Recognition of TusB by a helical minibinder

The target is TusB, a subunit of a sulfurtransferase complex from Candidatus Methylospira mobilis.

Target sequence: MSTLHLLSQPQALEACLSRAEEGDVVLILGAGALVCRHPEKCATRINLQWRVMRDALEMHGITEARLPHSLQCIDYAAFVDLAAAASRCLSWF

Starting binder, 93 residues: MAKKKTIIEIMREFMEELDEAPDKRKLAAAVKEMVEYHAEMMKENKDDPDVIEALDSLFNEFIAEVAAAKKRRRRRRRRRRRRRRRRRRRRRR

Predicted starting complex, target first:
């Protein structure tokens, strides 16, 4: 059983991480991409699956190549597959 | 300005657009618009838990329909094949 967490604001990261459990997916979108400028918290929770929308990175001028290996950049087709595999979805804003 | 659409009406329009999407590009565009709209509405209504619950529920319904629509895409290949056969028969007459 896994939860898909949607992180759309950087200030909601701590609340999201307090609820996230092993095997959960954290998908960063919108303004949440600002978290990626200081991605150390993303790299430390290795039991979580980290994803970020490509358009969110582009909107905030964040270079995909500079992201940690654990944070995978995806498009909306991949987003759909993640959502279809999750048992529920929670939004953090 | 006499007929402003509600949040629910707008999200339902995205779901209808999804049902009519003929290819992956239009499917991805519908998902992008819905995701952006949902994130904005979550932020605007963050202090109203009933609205937040409704937004979350409807978004999960949308995501489930996206996954189902992708699976139905392969079955539409057979329908196109039958339609092309019918069109060729009618044009010969």
């Amino acid at each position: 059983m896994s939860t898909l967490h949607l992180l759309s604001q950087p200030q909601a990261l701590e609340a999201c991480l307090s609820r996230a459990e092993e095997g959960d997916v954290v998908l960063i979108l919108g303004a949440g991409a600002l978290v990626c400028r200081h991605p150390e918290k993303c790299a430390t929770r290795i039991n979580l699956q980290w994803r970020v929308m490509r358009d969110a990175l582009e909107m905030h001028g964040i270079t995909e190549a500079r992201l940690p290996h654990s944070l995978q950049c995806i498009d909306y087709a991949a987003f759909v597959d993640l959502a279809a595999a999750a048992s529920r979805c929670l939004s953090w804003f | 300005m006499a007929k402003k659409k509600t949040i629910i009406e707008i999200m339902r329009e995205f779901m209808e657009e999804l049902d009519e999407a003929p290819d992956k590009r239009k499917l991805a565009a519908a998902v992008k618009e819905m995701v952006e709209y949902h994130a904005e509405m979550m932020k605007e209504n963050k202090d109203d838990p009933d609205v937040i619950e409704a937004l979350d529920s409807l978004f999960n319904e949308f995501i489930a329909e996206v996954a189902a629509a992708k699976k139905r895409r392969r079955r539409r290949r057979r329908r196109r094949r039958r339609r092309r056969r019918r069109r060729r028969r009618r044009r010969r007459r």

The site is largely nonpolar. A target helix presents Tyr76, Phe79, Val80, Ala83 and Ala84, strands supply Leu6 and Cys89, and Phe93 ends the chain. The target's Asp55 and Asp81 add negative charge. The binder meets this surface with its second and third helices.

All structures and effects on binding described here are inferred by computation, not observed. Each variant is compared with the baseline, the best design up to that point.

1. With Ala28→Phe and Val31→Met, predicted affinity is lower. In the baseline, these second-helix residues of the binder rest on the target helix, Ala28 against Tyr76 and Val31 against Phe79 and Val80. The variant cannot be placed reliably on the target. Both replacements are larger, so crowding is a plausible cause, and the starting design remains the baseline.

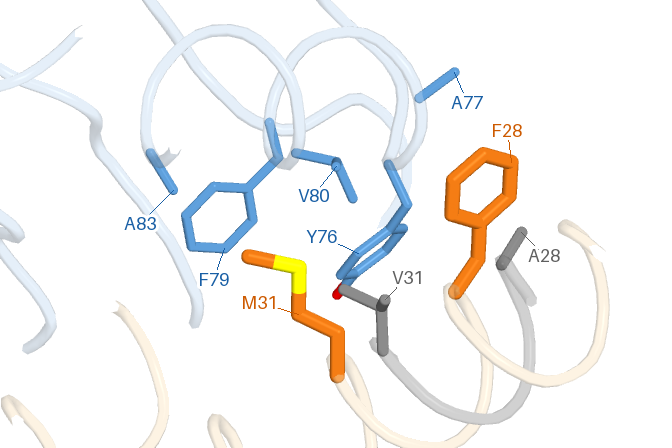
Val31→Met and Ala28→Phe near target Tyr76, Phe79 and Val80, with old side chains gray, new ones orange and target residues blue. Here and below, any dashes link polar atoms that lie close in one sampled model; some don't hold up in repeat predictions, and the text doesn't count them.

2. The variant carrying Lys32→Val, Met42→Phe and Lys70→Tyr is much less likely to bind, by the model. Originally Lys32 lies against target Tyr76, Met42 against Phe93, and Lys70 against Val80 while forming a salt bridge with Asp81. Tyrosine cannot supply that charge pair, but with no dependable bound arrangement the loss cannot be traced to one mutation. None is kept.

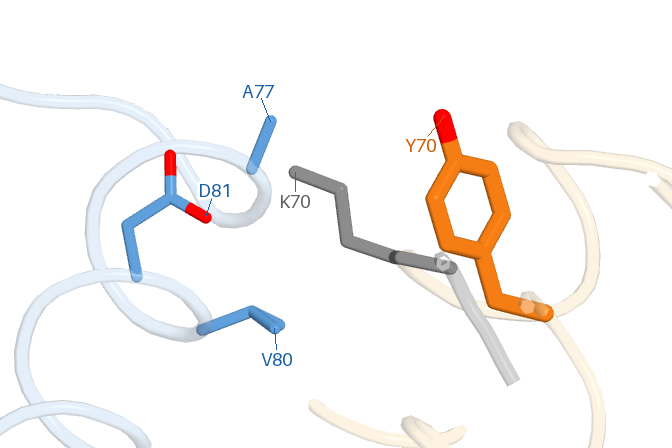
Lys70→Tyr near target Ala77, Val80 and Asp81, with the variant superimposed on the earlier pose.

3. Ile52→Phe and Ala67→Gln leave predicted affinity about the same. Position 52 loses its contact with target Phe93, although binder His38 and Asp56 now touch that ring. Where Ala67 met target Ala84, the longer glutamine lies on Ala83 and hydrogen-bonds to the backbone of Ala83 and Ala86. Gains and losses may cancel, and the baseline stands.

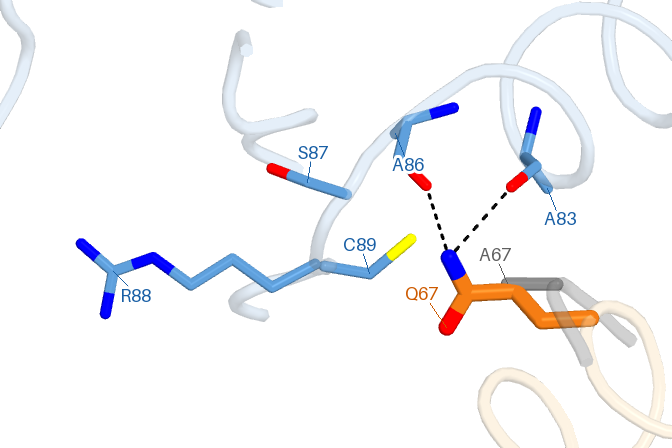
Ala67→Gln near target Ala83 and Ala86, with the old binder superimposed on the new pose.

4. Ile52→Met with Ile63→Val gives higher predicted affinity. The flexible methionine keeps contact with target Phe93. The valine, one carbon smaller than isoleucine, retains target Phe79 and exchanges Ala83 for Leu6 and Cys89. Binder Asn60 gains a hydrogen bond to the backbone of target Ser91, while some packing on the target helix is lost. The binder's third helix may sit better against the strands, though neither mutation is tested alone. This variant becomes the baseline.

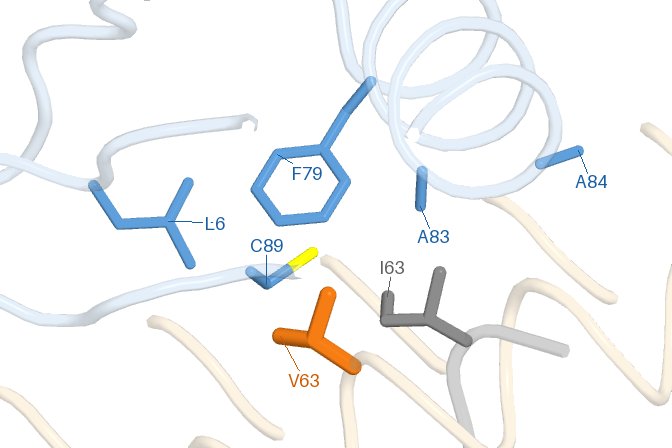
Ile63→Val among target Leu6, Phe79, Ala83 and Cys89.

5. Combining Lys32→Leu, Asn60→Gln and Val63→Arg lowers predicted affinity sharply. The mutations replace the residue lying on target Tyr76, lengthen the amide that bonds to Ser91, and put a long, charged side chain where valine meets Leu6, Phe79 and Cys89. Burying a charge there would probably be costly, but no credible placement emerges to show it. The baseline is unchanged.

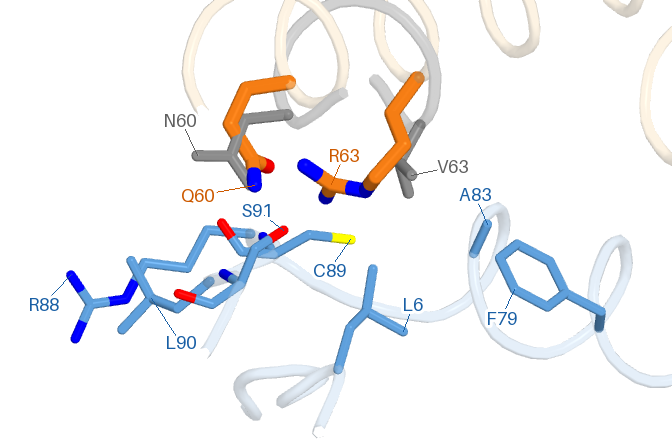
Val63→Arg and Asn60→Gln near target Leu6, Phe79, Cys89 and Ser91, with the variant superimposed on the earlier pose.

6. The model finds the variant with Met42→Ile, Asp56→Arg and Lys71→Arg more likely to bind. Isoleucine keeps methionine's contact with target Phe93 and adds Gln9. Arg56 lies against Phe93, as the aspartate did, and also hydrogen-bonds to its backbone; binder Leu55 joins the same cluster. Position 71 only grazes target Ala84, before and after. Fuller enclosure of Phe93 may explain the gain, and all three mutations enter the baseline.

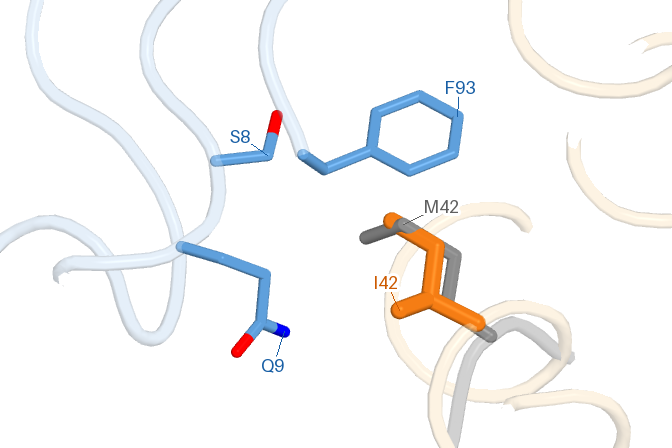
Met42→Ile beside target Ser8, Gln9 and Phe93.

7. After His38→Val, Met52→Leu and Val63→Leu, predicted affinity is far lower. In the baseline, His38 and Met52 both touch target Phe93, while Val63 meets Phe79, Ala83 and Cys89. The variant's position on the target is uncertain. Since every replacement is nonpolar, the result suggests that shape matters as well as hydrophobicity. The mutations are discarded.

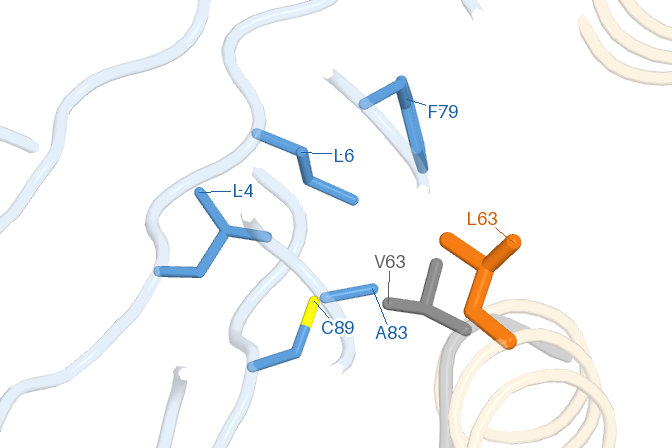
Val63→Leu near target Leu6, Phe79, Ala83 and Cys89, with the variant superimposed on the earlier pose.

8. Lys32→Gln, Arg56→Lys and Phe59→Tyr make the binder much less likely to bind, by the model. It also docks differently. Position 32 leaves target Tyr76 for Ser91 and Phe93, with hydrogen bonds to Ser8, Ser91 and the Leu6 backbone. Position 56 moves from Phe93 to Tyr76, and position 59 abandons Leu6 and Leu29 to hydrogen-bond with target Asp55. These new bonds apparently do not make up for the original fit, and the baseline holds.

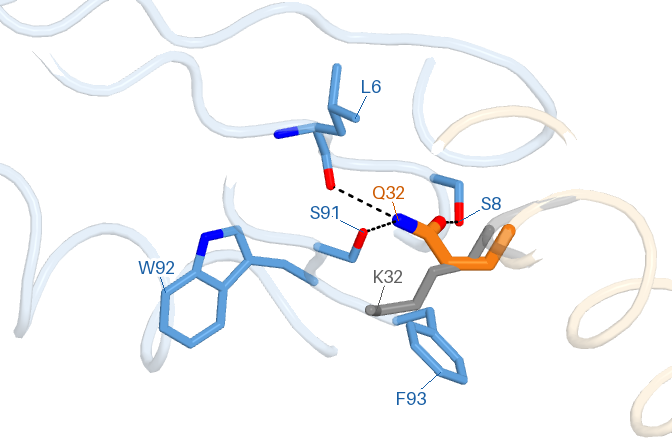
Lys32→Gln near target Leu6, Ser8, Ser91 and Phe93, with the old binder superimposed on the new pose.

9. Predicted affinity is much lower with Lys32→Arg, Ile42→Val and Phe59→Tyr. Arginine still lies on target Tyr76, but the shorter Val42 keeps only Phe93, losing Gln9, and Tyr59 keeps only Leu6, losing Leu29. Binder Arg56 also gives up its hydrogen bond to Phe93. Thinner packing, or a hydroxyl in nonpolar surroundings, could contribute. Nothing is carried forward.

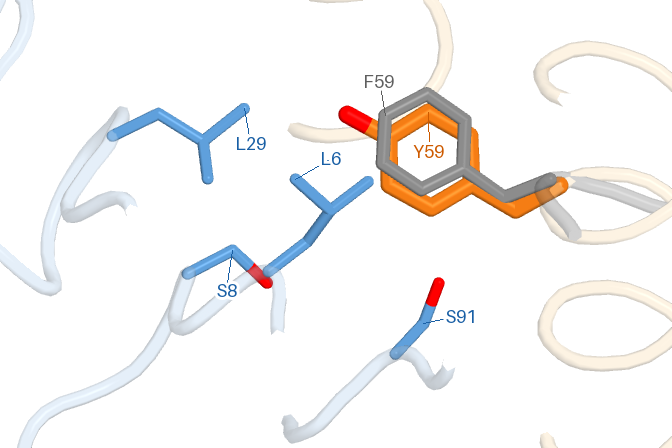
Phe59→Tyr near target Leu6, Ser8, Leu29 and Ser91.

10. The variant with Leu27→Val, Leu55→Ala and Arg71→Leu is less likely to bind, according to the model. Position 27 still touches target Val80, but binder Ala55 scarcely reaches Phe93, and position 71 loses its light contact with Ala84. Binder Ala28 and Phe59 also lose packing, on target Ala77 and Leu29 respectively. The shorter side chains probably cover the site less well, and the baseline stays.

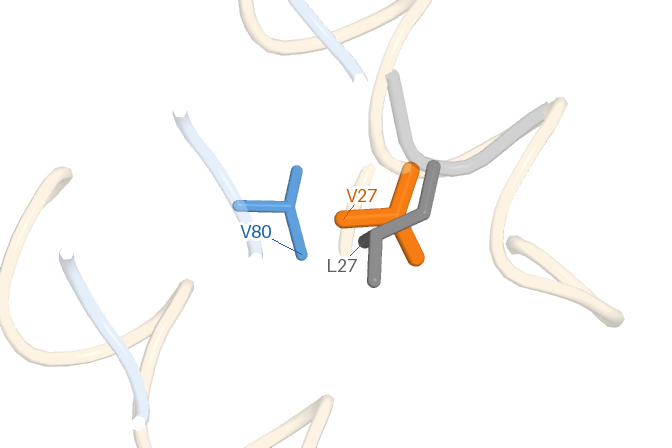
Leu27→Val beside target Val80.

11. Lys24→Asn together with Ala67→Val lowers predicted affinity. Lys24 touches target Ala77 and pairs with Asp81, whereas asparagine makes no lasting contact. Val67 presses on target Ala83 and Ala84, which alanine only brushes, yet binder Asn60 loses its bond to Ser91, and Phe59 and Val66 lose some packing. A branched side chain at 67 may displace the third helix, though the two mutations are not separated. Neither is retained.

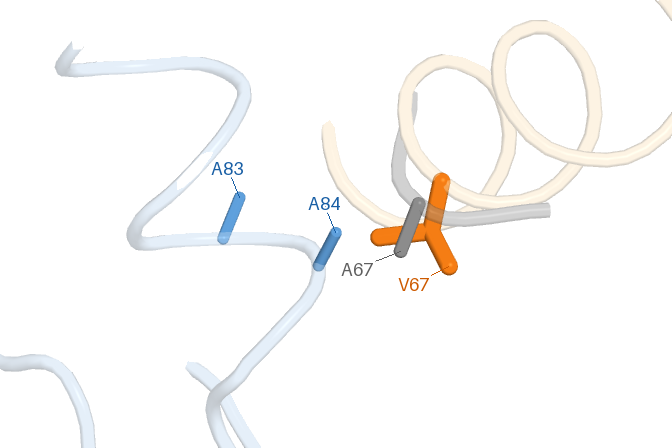
Ala67→Val beside target Ala83 and Ala84.

12. With Ile42→Glu and Met52→Phe, the binder is far less likely to bind, by the model. Glutamate trades isoleucine's packing on target Gln9 for hydrogen bonds to Ser8 and Gln9, and both new residues still touch Phe93. The contacts alone do not explain so large a loss; one possibility is the cost of stripping water from a carboxylate beside that ring. The baseline is kept.

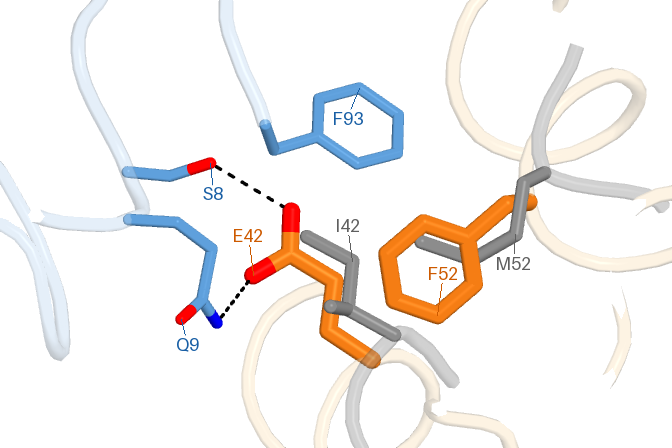
Ile42→Glu and Met52→Phe near target Ser8, Gln9 and Phe93.

13. The single mutation Lys32→Tyr gives much lower predicted affinity. Both side chains lie against target Tyr76, so packing offers no evident explanation. The lysine's positive charge may matter, since target Asp55 is nearby and binder Glu36 sits close to that aspartate in the starting design. Lysine stays in the baseline.

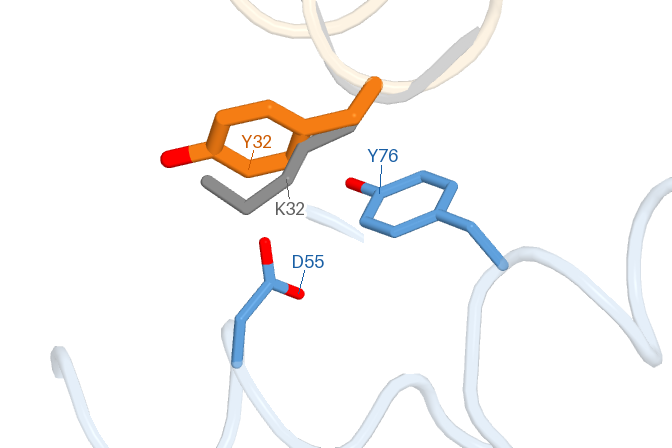
Lys32→Tyr near target Asp55 and Tyr76.

14. For Lys24→Gln with Ala67→Pro, predicted affinity is lower. Glutamine lacks lysine's salt bridge to target Asp81 and only skims that residue, Ala77 and Val80. Proline makes firmer contact with target Ala84 than alanine does, but it has no backbone NH and may distort the binder's third helix. Nearby, binder Lys70 loses contact with Ala84. The pair is not adopted.

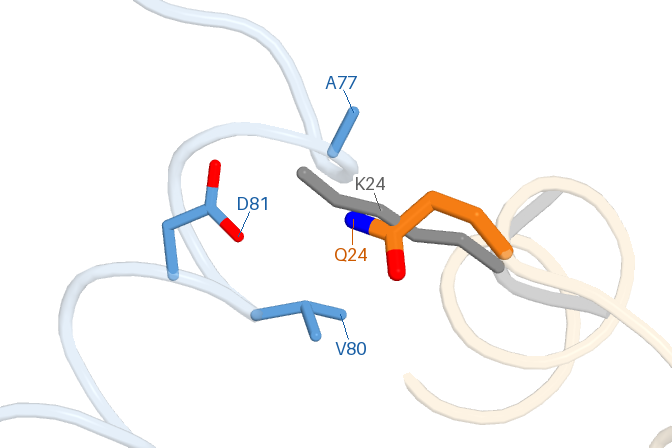
Lys24→Gln near target Ala77, Val80 and Asp81.

15. Lys24→Glu, made alone, yields a design more likely to bind, by the model. The salt bridge to target Asp81 and the contact with Ala77 disappear, and glutamate finds no stable partner. Elsewhere, binder Ala67 takes over from Val66 against target Ala83, and Lys70 settles on Val80. These small shifts do not clearly explain the gain. The Lys24 salt bridge is evidently dispensable, which points toward position 67 as the problem in variants 11 and 14. Glu24 joins the baseline.

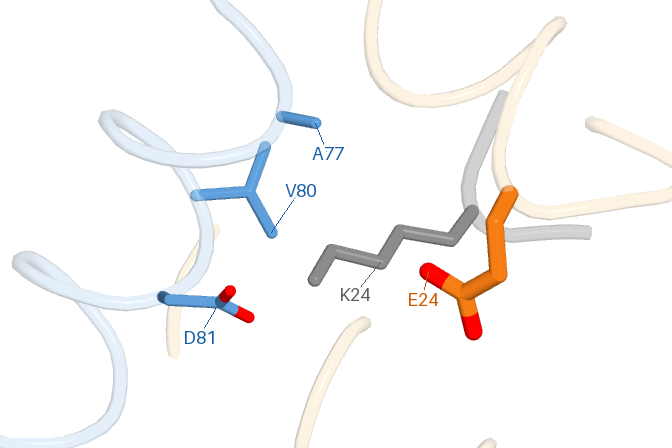
Lys24→Glu near target Ala77, Val80 and Asp81.

16. Ile42→His lowers predicted affinity. Histidine preserves the packing on target Gln9 and Phe93 and adds a hydrogen bond to Gln9. However, binder Leu55 leaves Phe93, Arg56 moves its backbone hydrogen bond from Phe93 to Ser91, and Lys32 loses a salt bridge that the current baseline makes with target Asp55. Binder Glu24 also approaches the like-charged Asp81. The added bond seems not to repay these disturbances, and isoleucine remains.

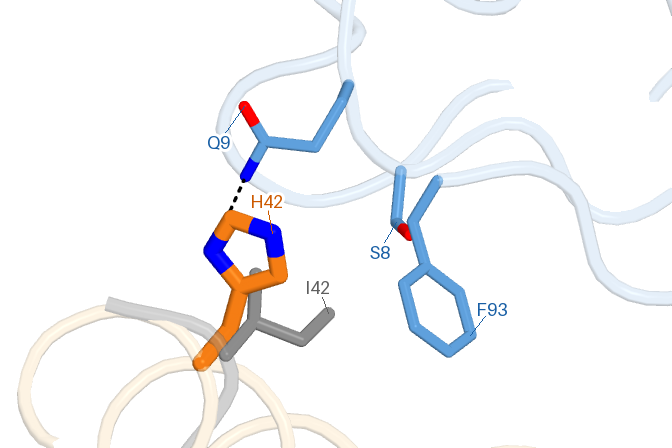
Ile42→His beside target Ser8, Gln9 and Phe93.

17. Lys32→Tyr, now on the baseline containing Glu24, again makes predicted affinity much lower. Tyrosine keeps the contact with target Tyr76 but cannot reproduce lysine's salt bridge to Asp55. Binder Ala67 also loses Ala83, and Arg71 loses a hydrogen bond to the Ala84 backbone. The result supports a role for lysine's charge, although charge may not suffice, since variant 9 has arginine here. The baseline is unchanged.

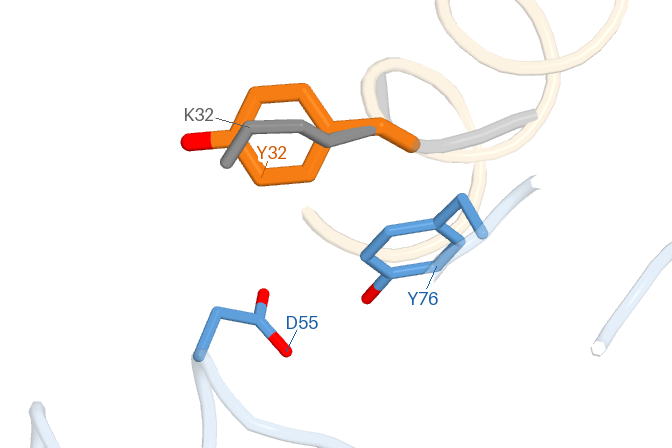
Lys32→Tyr beside target Asp55 and Tyr76.

18. With Ala39→Asp, Arg77→Ala and Arg92→Asn, predicted affinity is higher. Ala39 has no regular contact with the target, whereas aspartate lies against target Gly30 and hydrogen-bonds to the backbone of target Ala31. A short carboxylate is well suited to accepting a bond from a backbone NH. Binder positions 77 and 92 stay clear of the target before and after. Asp39 offers the visible explanation, but removing two positive charges could also contribute. All three mutations are kept.

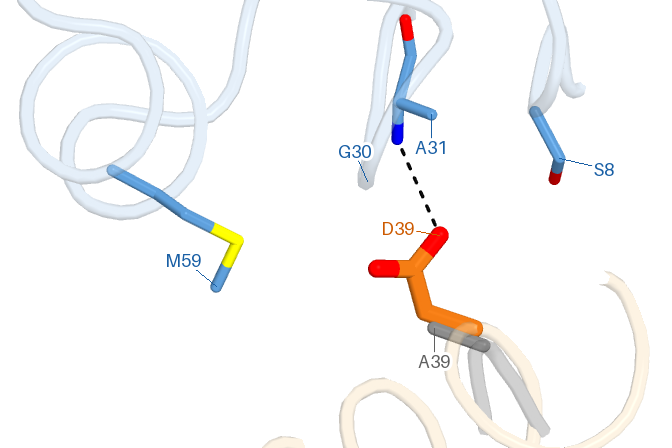
Ala39→Asp near target Ser8, Gly30, Ala31 and Met59.

Variant 18 is the best design overall, with a confidently modelled interface and predicted affinity far higher than at the start. It carries Lys24→Glu, Ala39→Asp, Met42→Ile, Ile52→Met, Asp56→Arg, Ile63→Val, Lys71→Arg, Arg77→Ala and Arg92→Asn.

Final sequence: MAKKKTIIEIMREFMEELDEAPDERKLAAAVKEMVEYHDEMIKENKDDPDVMEALRSLFNEFVAEVAAAKRRRRRRARRRRRRRRRRRRRRNR

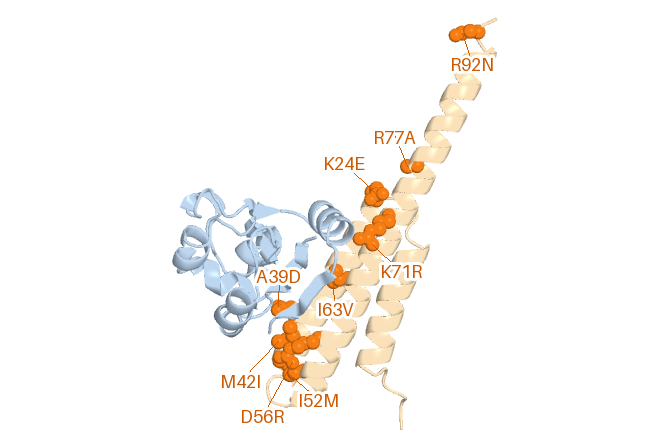
The whole final complex, with the target pale blue, the binder pale orange and side chains that differ from the start as orange spheres.

For this target, the predictions favor a closely fitted nonpolar core. Binder Leu27, Ala28, Val31, Val35, Val66 and Ala67 cover the target helix from Tyr76 to Ala83. Binder Phe59 meets target Leu6 and Leu29, and a compact valine at 63 fits among Leu6, Phe79 and Cys89. Target Phe93 is enclosed by binder His38, Ile42, Met52, Leu55 and Arg56, with isoleucine preferred to the more polar histidine at 42.

Around that core, the favored design pairs binder Lys32 with target Asp55, and binder Lys70 and Arg74 with target Asp81. It also bonds to the target backbone: Asp39 to Ala31, Arg56 to Phe93, Asn60 to Ser91, and Arg71 to Ala84 and Ala86. At position 24, glutamate is favored over lysine despite the lost salt bridge.

The clearest thing to avoid is replacing Lys32: every variant that does so has much lower predicted affinity, though only tyrosine is tested alone. Less certainly, because they come with other mutations, the predictions disfavor larger residues at 28 and 31, tyrosine at 59, leucine or arginine at 63, valine or proline at 67, and new hydrogen bonds gained at the expense of existing packing.